The starting design was a 124-residue nanobody set against dihydroorotate dehydrogenase from a flowering plant (Mesangiospermae).

Target sequence: MASEDGVSKAEEFVYRISTANEWEELQKNGSVFGGELDKSSGFIHLSNLHQVQATLQNFFLNTKVDLYLLQIDAKKLGDGLVYEAMDGANSYPHFYGPSRSFSPLPLNAVTKAEKLSILDGRFKCSLLD

Starting binder sequence: QVQLVESGGGLVQAGDSLTLSCAASGRISSTAAMGWFRQHPGKEREFVASIIWNSGRTYYADSVKGRFTISRDDVKNMVYLQMNSLKPEDTAVYYCAALRHYYPPTSPSLYDYWGQGTQVTVSS

A model of the two together, with the target as the first chain:
Amino acid sequence: MASEDGVSKAEEFVYRISTANEWEELQKNGSVFGGELDKSSGFIHLSNLHQVQATLQNFFLNTKVDLYLLQIDAKKLGDGLVYEAMDGANSYPHFYGPSRSFSPLPLNAVTKAEKLSILDGRFKCSLLD
Amino acid sequence: QVQLVESGGGLVQAGDSLTLSCAASGRISSTAAMGWFRQHPGKEREFVASIIWNSGRTYYADSVKGRFTISRDDVKNMVYLQMNSLKPEDTAVYYCAALRHYYPPTSPSLYDYWGQGTQVTVSS
Repeated sequence: MASEDGVSKAEEFVYRISTANEWEELQKNGSVFGGELDKSSGFIHLSNLHQVQATLQNFFLNTKVDLYLLQIDAKKLGDGLVYEAMDGANSYPHFYGPSRSFSPLPLNAVTKAEKLSILDGRFKCSLLD
Repeated sequence: QVQLVESGGGLVQAGDSLTLSCAASGRISSTAAMGWFRQHPGKEREFVASIIWNSGRTYYADSVKGRFTISRDDVKNMVYLQMNSLKPEDTAVYYCAALRHYYPPTSPSLYDYWGQGTQVTVSS
């Protein structure tokens, strides 16, 4: 049987930048709807690995709460994982439920969770090395 | 759903100051960033300034740094652009825009909601 591993290694995982509270809720409840931006958008915002540092720098640099980087198995998100293209240069992974409904991100898709640290204005954890 | 309405444009002389305002309907806190963009005649929209809603971090185009300041009023759901030391080159239609994704906050093509624009004309 031919494997479906022909999908790019860059697409095996997607990433969620979570507050400590969001990560705690995900662990307690088995799923999480994310924050106000996700709820108002109607989908869970995710990142490819190469997008994570820029997103952290642009949107999270002055955050006063602890942050975690969650590594997520793209296969576990299935058809809910949709890449939406921007400028023709980049696409960003978004997680939807059936028929573009709003569904929570499942804990069983998370493969690693690492606390982010800040050193001299740069975010660090082993997933970003 | 966010609706954006700009105001404060007009005709001024070089060296003058002007403040643009952007009134948002709906919950502006549900945006990742708010931005000001401008469009010169016959040109594409270009980035002027943006502000990350939650953190207050600001970004500026090189051409306006030191002269323009973006700010916000969370209570009134307003975003402002203070423009000092205006030059004829600043003549453009200025647009307020909202970004509802974690995309780069300096790219006009990535913003989801746009106001109608307000004309700023700077005579020499």

All structures and shifts in binding were predicted by computation, and none was confirmed by measurement. Residues are numbered sequentially along each chain, not by an antibody scheme, and belong to the binder unless identified as the target's.

CDR3 supplied most of the initial interface. Tyr102 lay among target Leu37, His45, Thr55, Phe59 and Phe60, Tyr103 rested against target Met86 and Tyr92, and Arg100 hydrogen-bonded to target Ser40, Ser41 and His45. CDR2 met target Gln57, Asn58 and Phe59, while Arg27 in CDR1 formed a salt bridge with target Glu36.

## Design 1

Thr31→Val + Arg100→Gly + Ser107→Thr was predicted to be favorable for binding. Gly100 gave up the arginine's hydrogen bonds, Thr107 gained a contact with target Asp87, and position 31 still only grazed target Leu37. Nearby, His101 acquired a hydrogen bond to target Ser41 and Tyr103 reached target His45, suggesting that CDR3 had resettled. This design became the parent sequence.

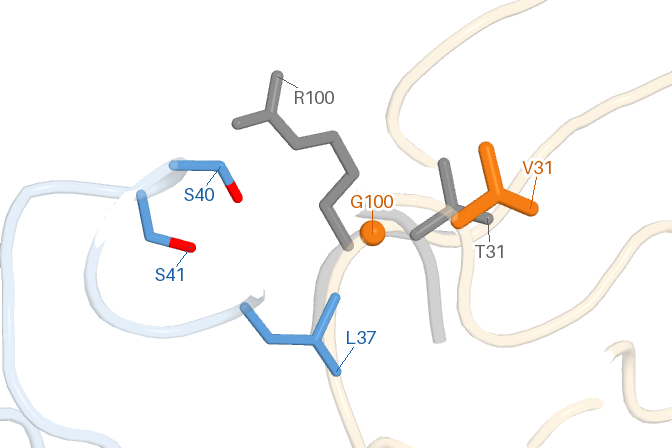
Arg100→Gly and Thr31→Val are shown with old side chains in gray, new ones in orange, and target Leu37, Ser40 and Ser41 in blue. Throughout, dashed lines are the polar contacts of just the one model drawn; some don't hold up in repeat predictions, and the text doesn't count them.

## Design 2

Carrying Arg27→Tyr + Tyr102→Arg + Pro104→Gln, the binder was impaired in predicted binding relative to the parent sequence, which was retained. Arg102 kept the tyrosine's neighbors, target Leu37, Phe59 and Phe60, and placing a charge among these nonpolar groups may have been costly. Gln104 largely lost the proline's contact with target Tyr92. New hydrogen bonds from Tyr27 to target Glu36 and from the Arg102 backbone to target Thr55 evidently did not compensate.

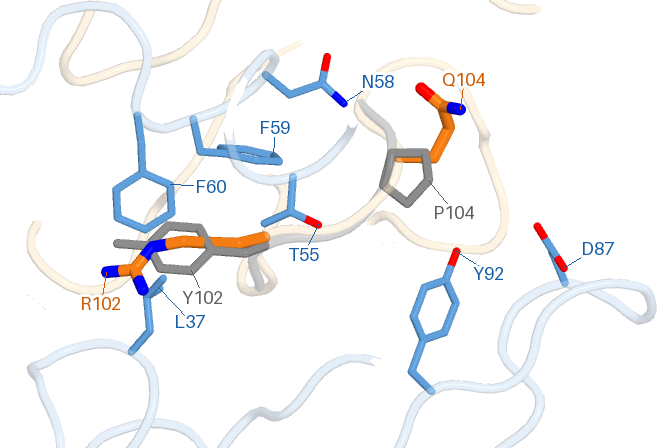
Tyr102→Arg and Pro104→Gln are shown with target Leu37, Thr55, Phe59, Phe60 and Tyr92.

## Design 3

With Ser55→Gly + Leu99→Tyr + Tyr103→Phe, the binder was expected to bind much less strongly, and the changes were dropped. It could not be placed reliably on the target. In the parent sequence, Ser55 and Leu99 made only marginal contacts, whereas Tyr103 hydrogen-bonded to target His94. Removal of that tyrosine's hydroxyl or added bulk at position 99 may have contributed, but neither was tested alone.

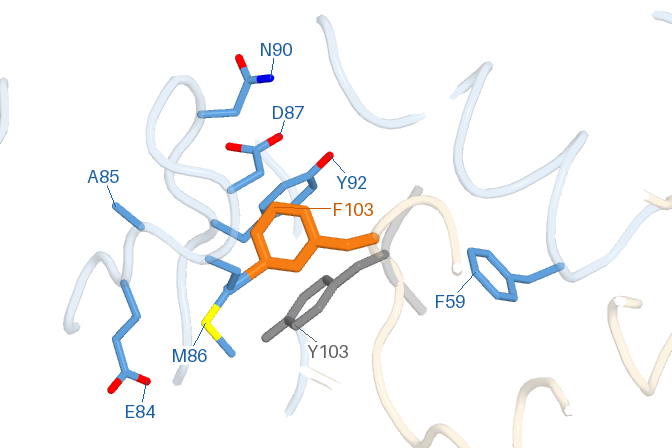
Tyr103→Phe is shown with target Phe59, Ala85, Met86 and Tyr92.

## Design 4

The reversion Gly100→Arg was predicted to compromise binding. Arginine regained a hydrogen bond to the backbone of target Ser40, where glycine had only brushed target Leu37 and Ser41. The small size or backbone freedom of glycine was presumably worth more to the loop than that bond, and Gly100 was kept.

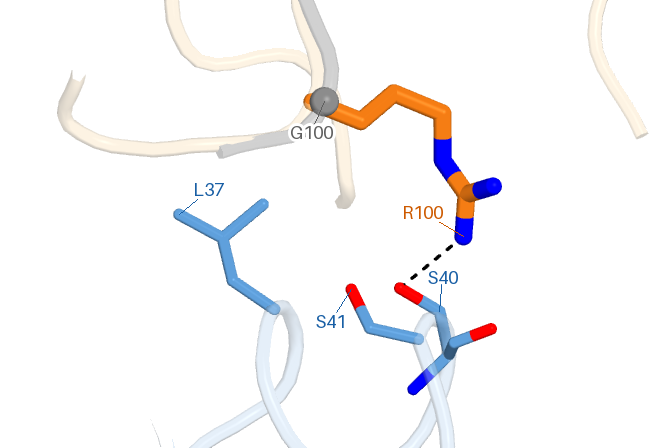
Gly100→Arg is shown beside target Leu37, Ser40 and Ser41.

## Design 5

Carrying Tyr103→Trp, the design was computed to be a much weaker binder than the parent sequence and was set aside. Tyrosine had lain against target His45, Ala85 and Tyr92 and hydrogen-bonded to target His94. Tryptophan touched target Met86, Tyr92 and His94 without that bond, and His101 lost its bond to target Ser41. The larger ring probably fitted poorly and disturbed the adjoining loop.

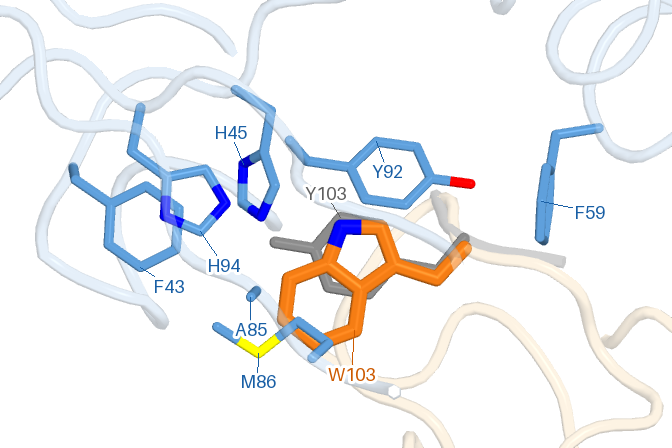
Tyr103→Trp is shown among target His45, Ala85, Met86, Tyr92 and His94.

## Design 6

Tyr103→Met + Thr107→His + Leu110→Asn gave a large loss in predicted affinity and was not adopted. No dependable bound arrangement emerged, so the new contacts were unknown. The original residues had together covered target Ala85, Asp87 and Tyr92, and replacing all three may have undone the hold on that patch.

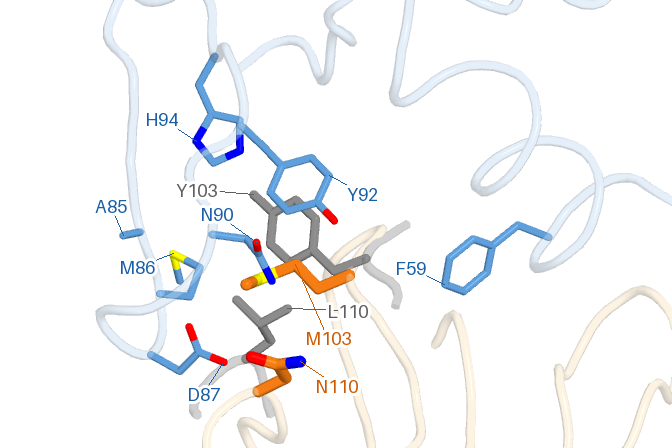
Tyr103→Met and Leu110→Asn are shown with target Ala85, Met86, Asp87, Tyr92 and His94.

## Design 7

Ser30→His + Ile52→Val + Leu110→His was strongly unfavorable for modelled binding, leaving the parent sequence in place. His30 settled against target Glu36 and Ser40, while the shorter Val52 kept target Phe59 but lost target Asn58. His110 hydrogen-bonded to target Asp87 but gave up the leucine's contacts with target Ala85 and Tyr92. Lost packing may have outweighed the new polar interactions, although no change was isolated.

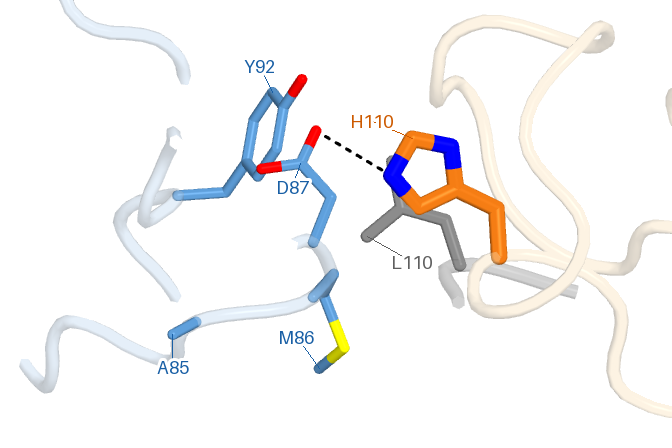
Leu110→His is shown beside target Ala85, Met86, Asp87 and Tyr92.

## Design 8

Carrying Val31→Thr + Ala33→Gly + Tyr103→Gln, the binder was improved in predicted binding and became the parent sequence. Gln103 retained only target Tyr92 among the tyrosine's partners, Gly33 made no stable contact, and the restored Thr31 remained peripheral. His101 and Arg57 lost hydrogen bonds, but Asn54 and Ser55 gained bonds to the backbone of target Phe59 and Asn58, respectively. The benefit may therefore have come indirectly, through closer engagement of CDR2, and could not be assigned to one change.

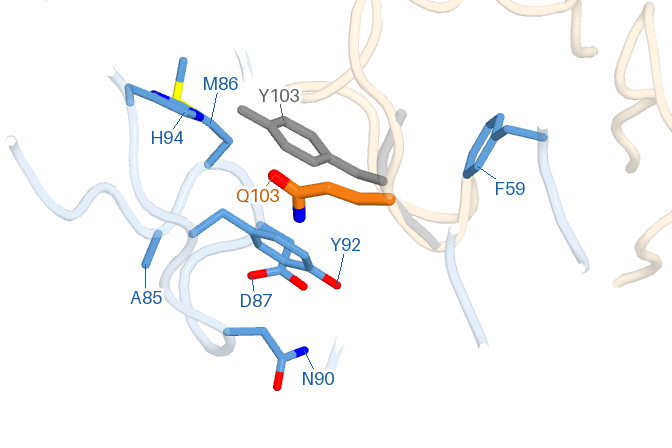
Tyr103→Gln is shown with target Ala85, Met86, Tyr92 and His94.

## Design 9

With Ser30→Asn + Tyr59→Trp + Leu110→Phe, the binder was expected to bind far less strongly, and none of the changes was kept. Trp59 touched target Asn58 without the tyrosine's hydrogen bond, and Phe110 exchanged target Asp87 for target His94. Position 30 loosened from target Glu36, which also lost its salt bridge with Arg27. The larger side chains may have shifted the binder's seating.

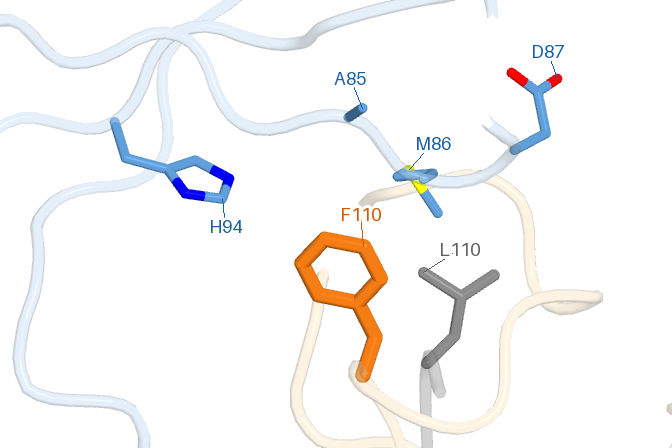
Leu110→Phe is shown near target Ala85, Met86, Asp87 and His94.

## Design 10

Thr31→Phe + Ile52→Leu + Tyr102→Thr was predicted to compromise binding severely and was discarded. Tyr102 had spanned target Leu37, His45, Thr55, Phe59 and Phe60, of which threonine reached only Phe59. Phe31 stayed marginal and Leu52 added contact with target Asn58, so the space vacated by the tyrosine ring was the likeliest cause.

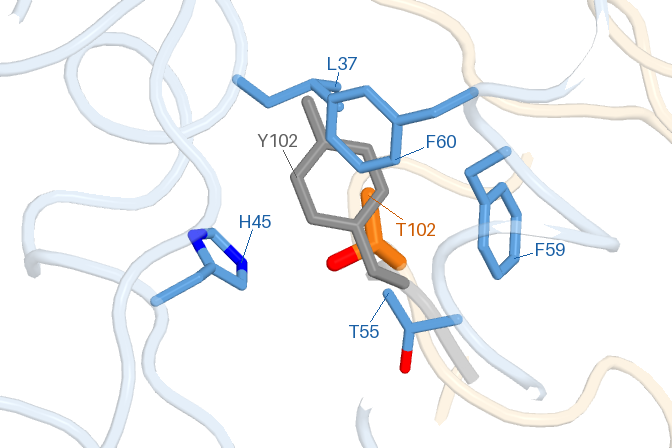
Tyr102→Thr is shown among target Leu37, His45, Thr55, Phe59 and Phe60.

## Design 11

Carrying Ser109→Arg, the design was computed to be a stronger binder than the parent sequence and replaced it. Serine had hydrogen-bonded to the backbone of target Met86, whereas arginine lay against that residue, plausibly using its long aliphatic stem. CDR2 also gained contacts, with Ile52 meeting target Asn58 and Asn54 resting against target Phe59 and bonding to the backbone of target Phe60.

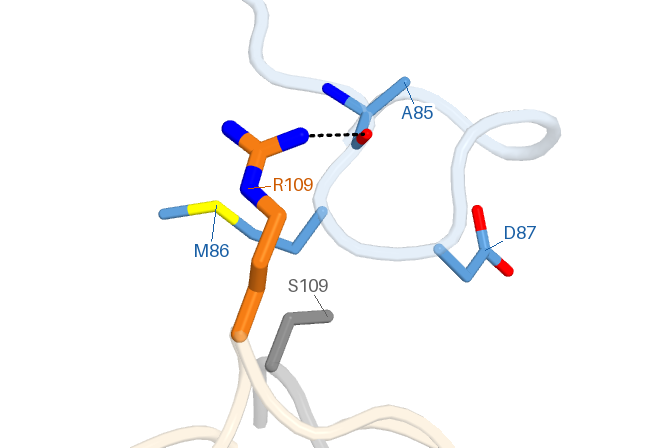
Ser109→Arg is shown beside target Ala85, Met86 and Asp87.

## Design 12

His101→Tyr gave a gain in predicted affinity and was carried into the parent sequence. Tyrosine preserved the histidine's contacts with target Phe43, His45 and Met86 and extended to target His94. The longer side chain probably filled this ring-rich surface better, offsetting a lost hydrogen bond between the Gly100 backbone and target Ser41.

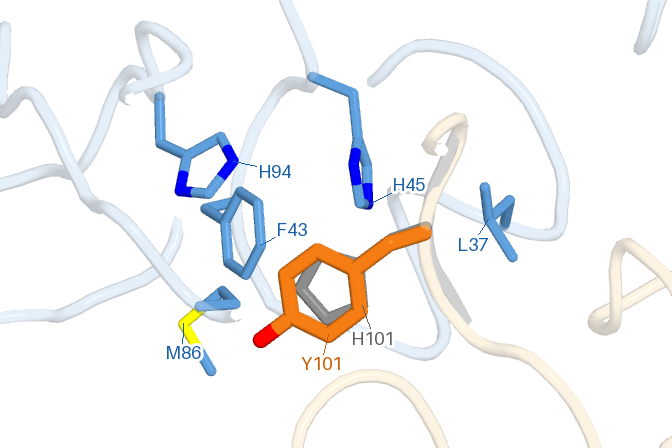
His101→Tyr is shown among target Phe43, His45, Met86 and His94.

## Design 13

Asn54→Gly was highly unfavorable for computed binding, so asparagine was retained. The variant had no reliable position on the target. In the parent sequence, Asn54 hydrogen-bonded along the target backbone from Phe59 to Asn62 and also to target Thr63. An amide can both donate and accept hydrogen bonds, and removing it probably released an anchor on this loop.

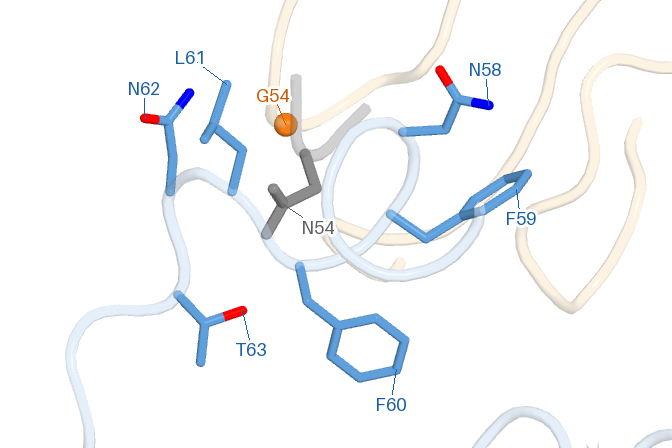
Asn54→Gly is overlaid on the pose of the parent sequence, beside target Asn58 through Thr63.

## Design 14

Carrying Tyr59→Phe, the binder was essentially unchanged in predicted binding, and the parent sequence stood. Without the hydroxyl, the hydrogen bond to target Asn58 gave way to a glancing contact. That bond apparently contributed little, perhaps because Ser55 and Arg57 also engaged the same target residue.

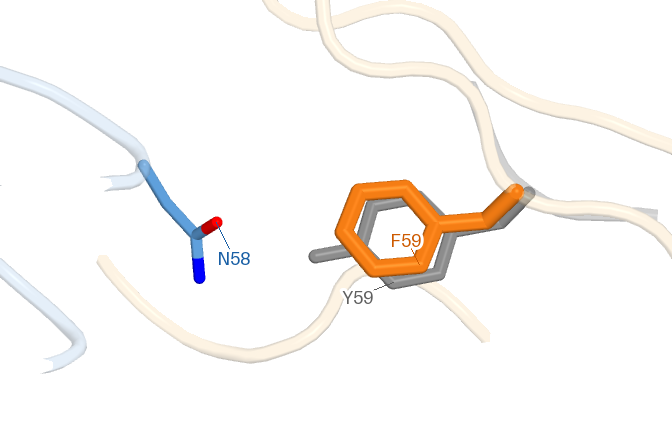
Tyr59→Phe is shown next to target Asn58.

## Design 15

With Asn54→Lys + Tyr102→Trp + Thr107→Leu, the binder was expected to bind much less strongly and was not taken forward. The complex was too uncertain for contacts to be read. Lysine could not accept hydrogen bonds as the Asn54 amide could, tryptophan may have crowded the Tyr102 site, and leucine removed a polar group near target Asp87. Any of these could have contributed.

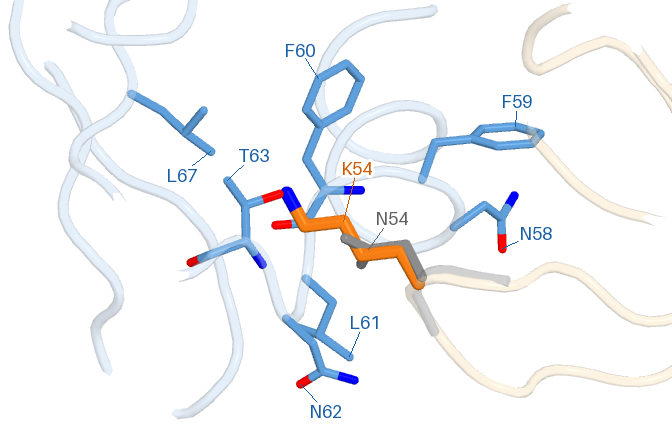
Asn54→Lys is overlaid on the pose of the parent sequence, with target Asn58 through Thr63 and Leu67.

## Design 16

Ser30→His + Thr31→Trp + Arg109→Tyr produced a large loss in computed affinity and was rejected. No trustworthy binding geometry was obtained. Ser30 and Thr31 had sat by target Glu36 and Leu37, where bulky rings may not have fitted, and replacing Arg109 may have cost its contact with target Met86.

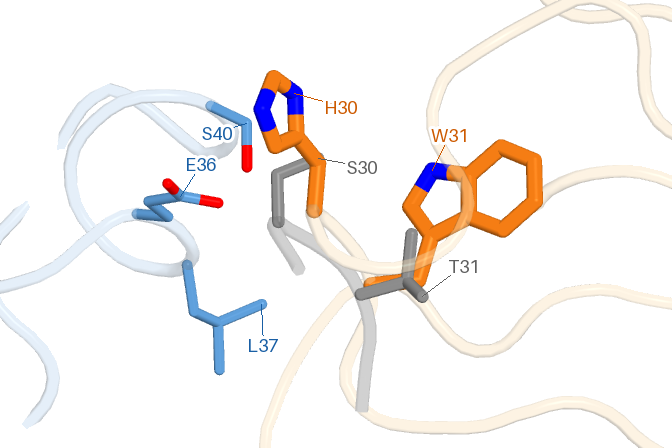
Ser30→His and Thr31→Trp are shown with target Glu36, Leu37 and Ser40.

## Resulting design and target preferences

Design 12 was the best overall and was predicted to bind far better than the starting design. It carried Ala33→Gly + Arg100→Gly + His101→Tyr + Tyr103→Gln + Ser107→Thr + Ser109→Arg, and its interface was modelled with confidence.

Final binder sequence: QVQLVESGGGLVQAGDSLTLSCAASGRISSTAGMGWFRQHPGKEREFVASIIWNSGRTYYADSVKGRFTISRDDVKNMVYLQMNSLKPEDTAVYYCAALGYYQPPTTPRLYDYWGQGTQVTVSS

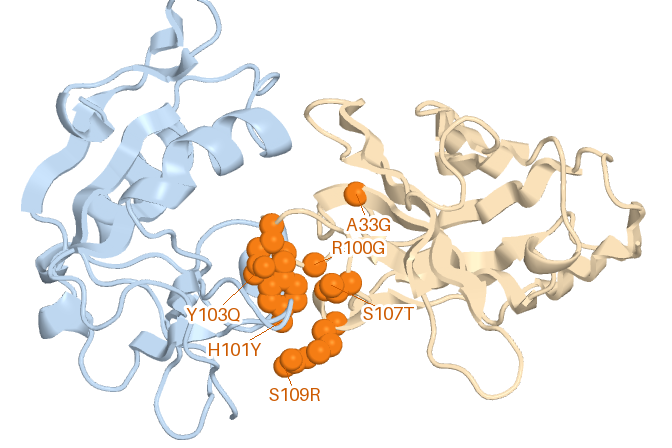
The whole final complex is shown with the target in pale blue, the binder in pale orange and side chains that differ from the start as orange spheres.

The predictions favored an aromatic pair in CDR3, preceded by glycine at position 100: Tyr101 against target Phe43, His45, Met86 and His94, and Tyr102 against the nonpolar patch of target Leu37, Phe59 and Phe60. In CDR2 they favored the Asn54 amide, bonded along the target loop from Phe59 to Thr63, with hydrophobic Ile52 alongside. Arg109 and Leu110 covered target Met86, and Thr107 met target Asp87. Gln103, Thr107 and Gly33 accompanied gains but were never tested singly, and the Tyr59 hydroxyl appeared dispensable.

The predictions disfavored glycine at position 54, arginine at 100 and tryptophan at 103. On the weaker evidence of combined changes, they also argued against replacing Tyr102 or Leu110 and against large side chains at positions 30 and 31. Outside the Asn54 network, a well-fitting side chain generally appeared to matter more than an additional hydrogen bond.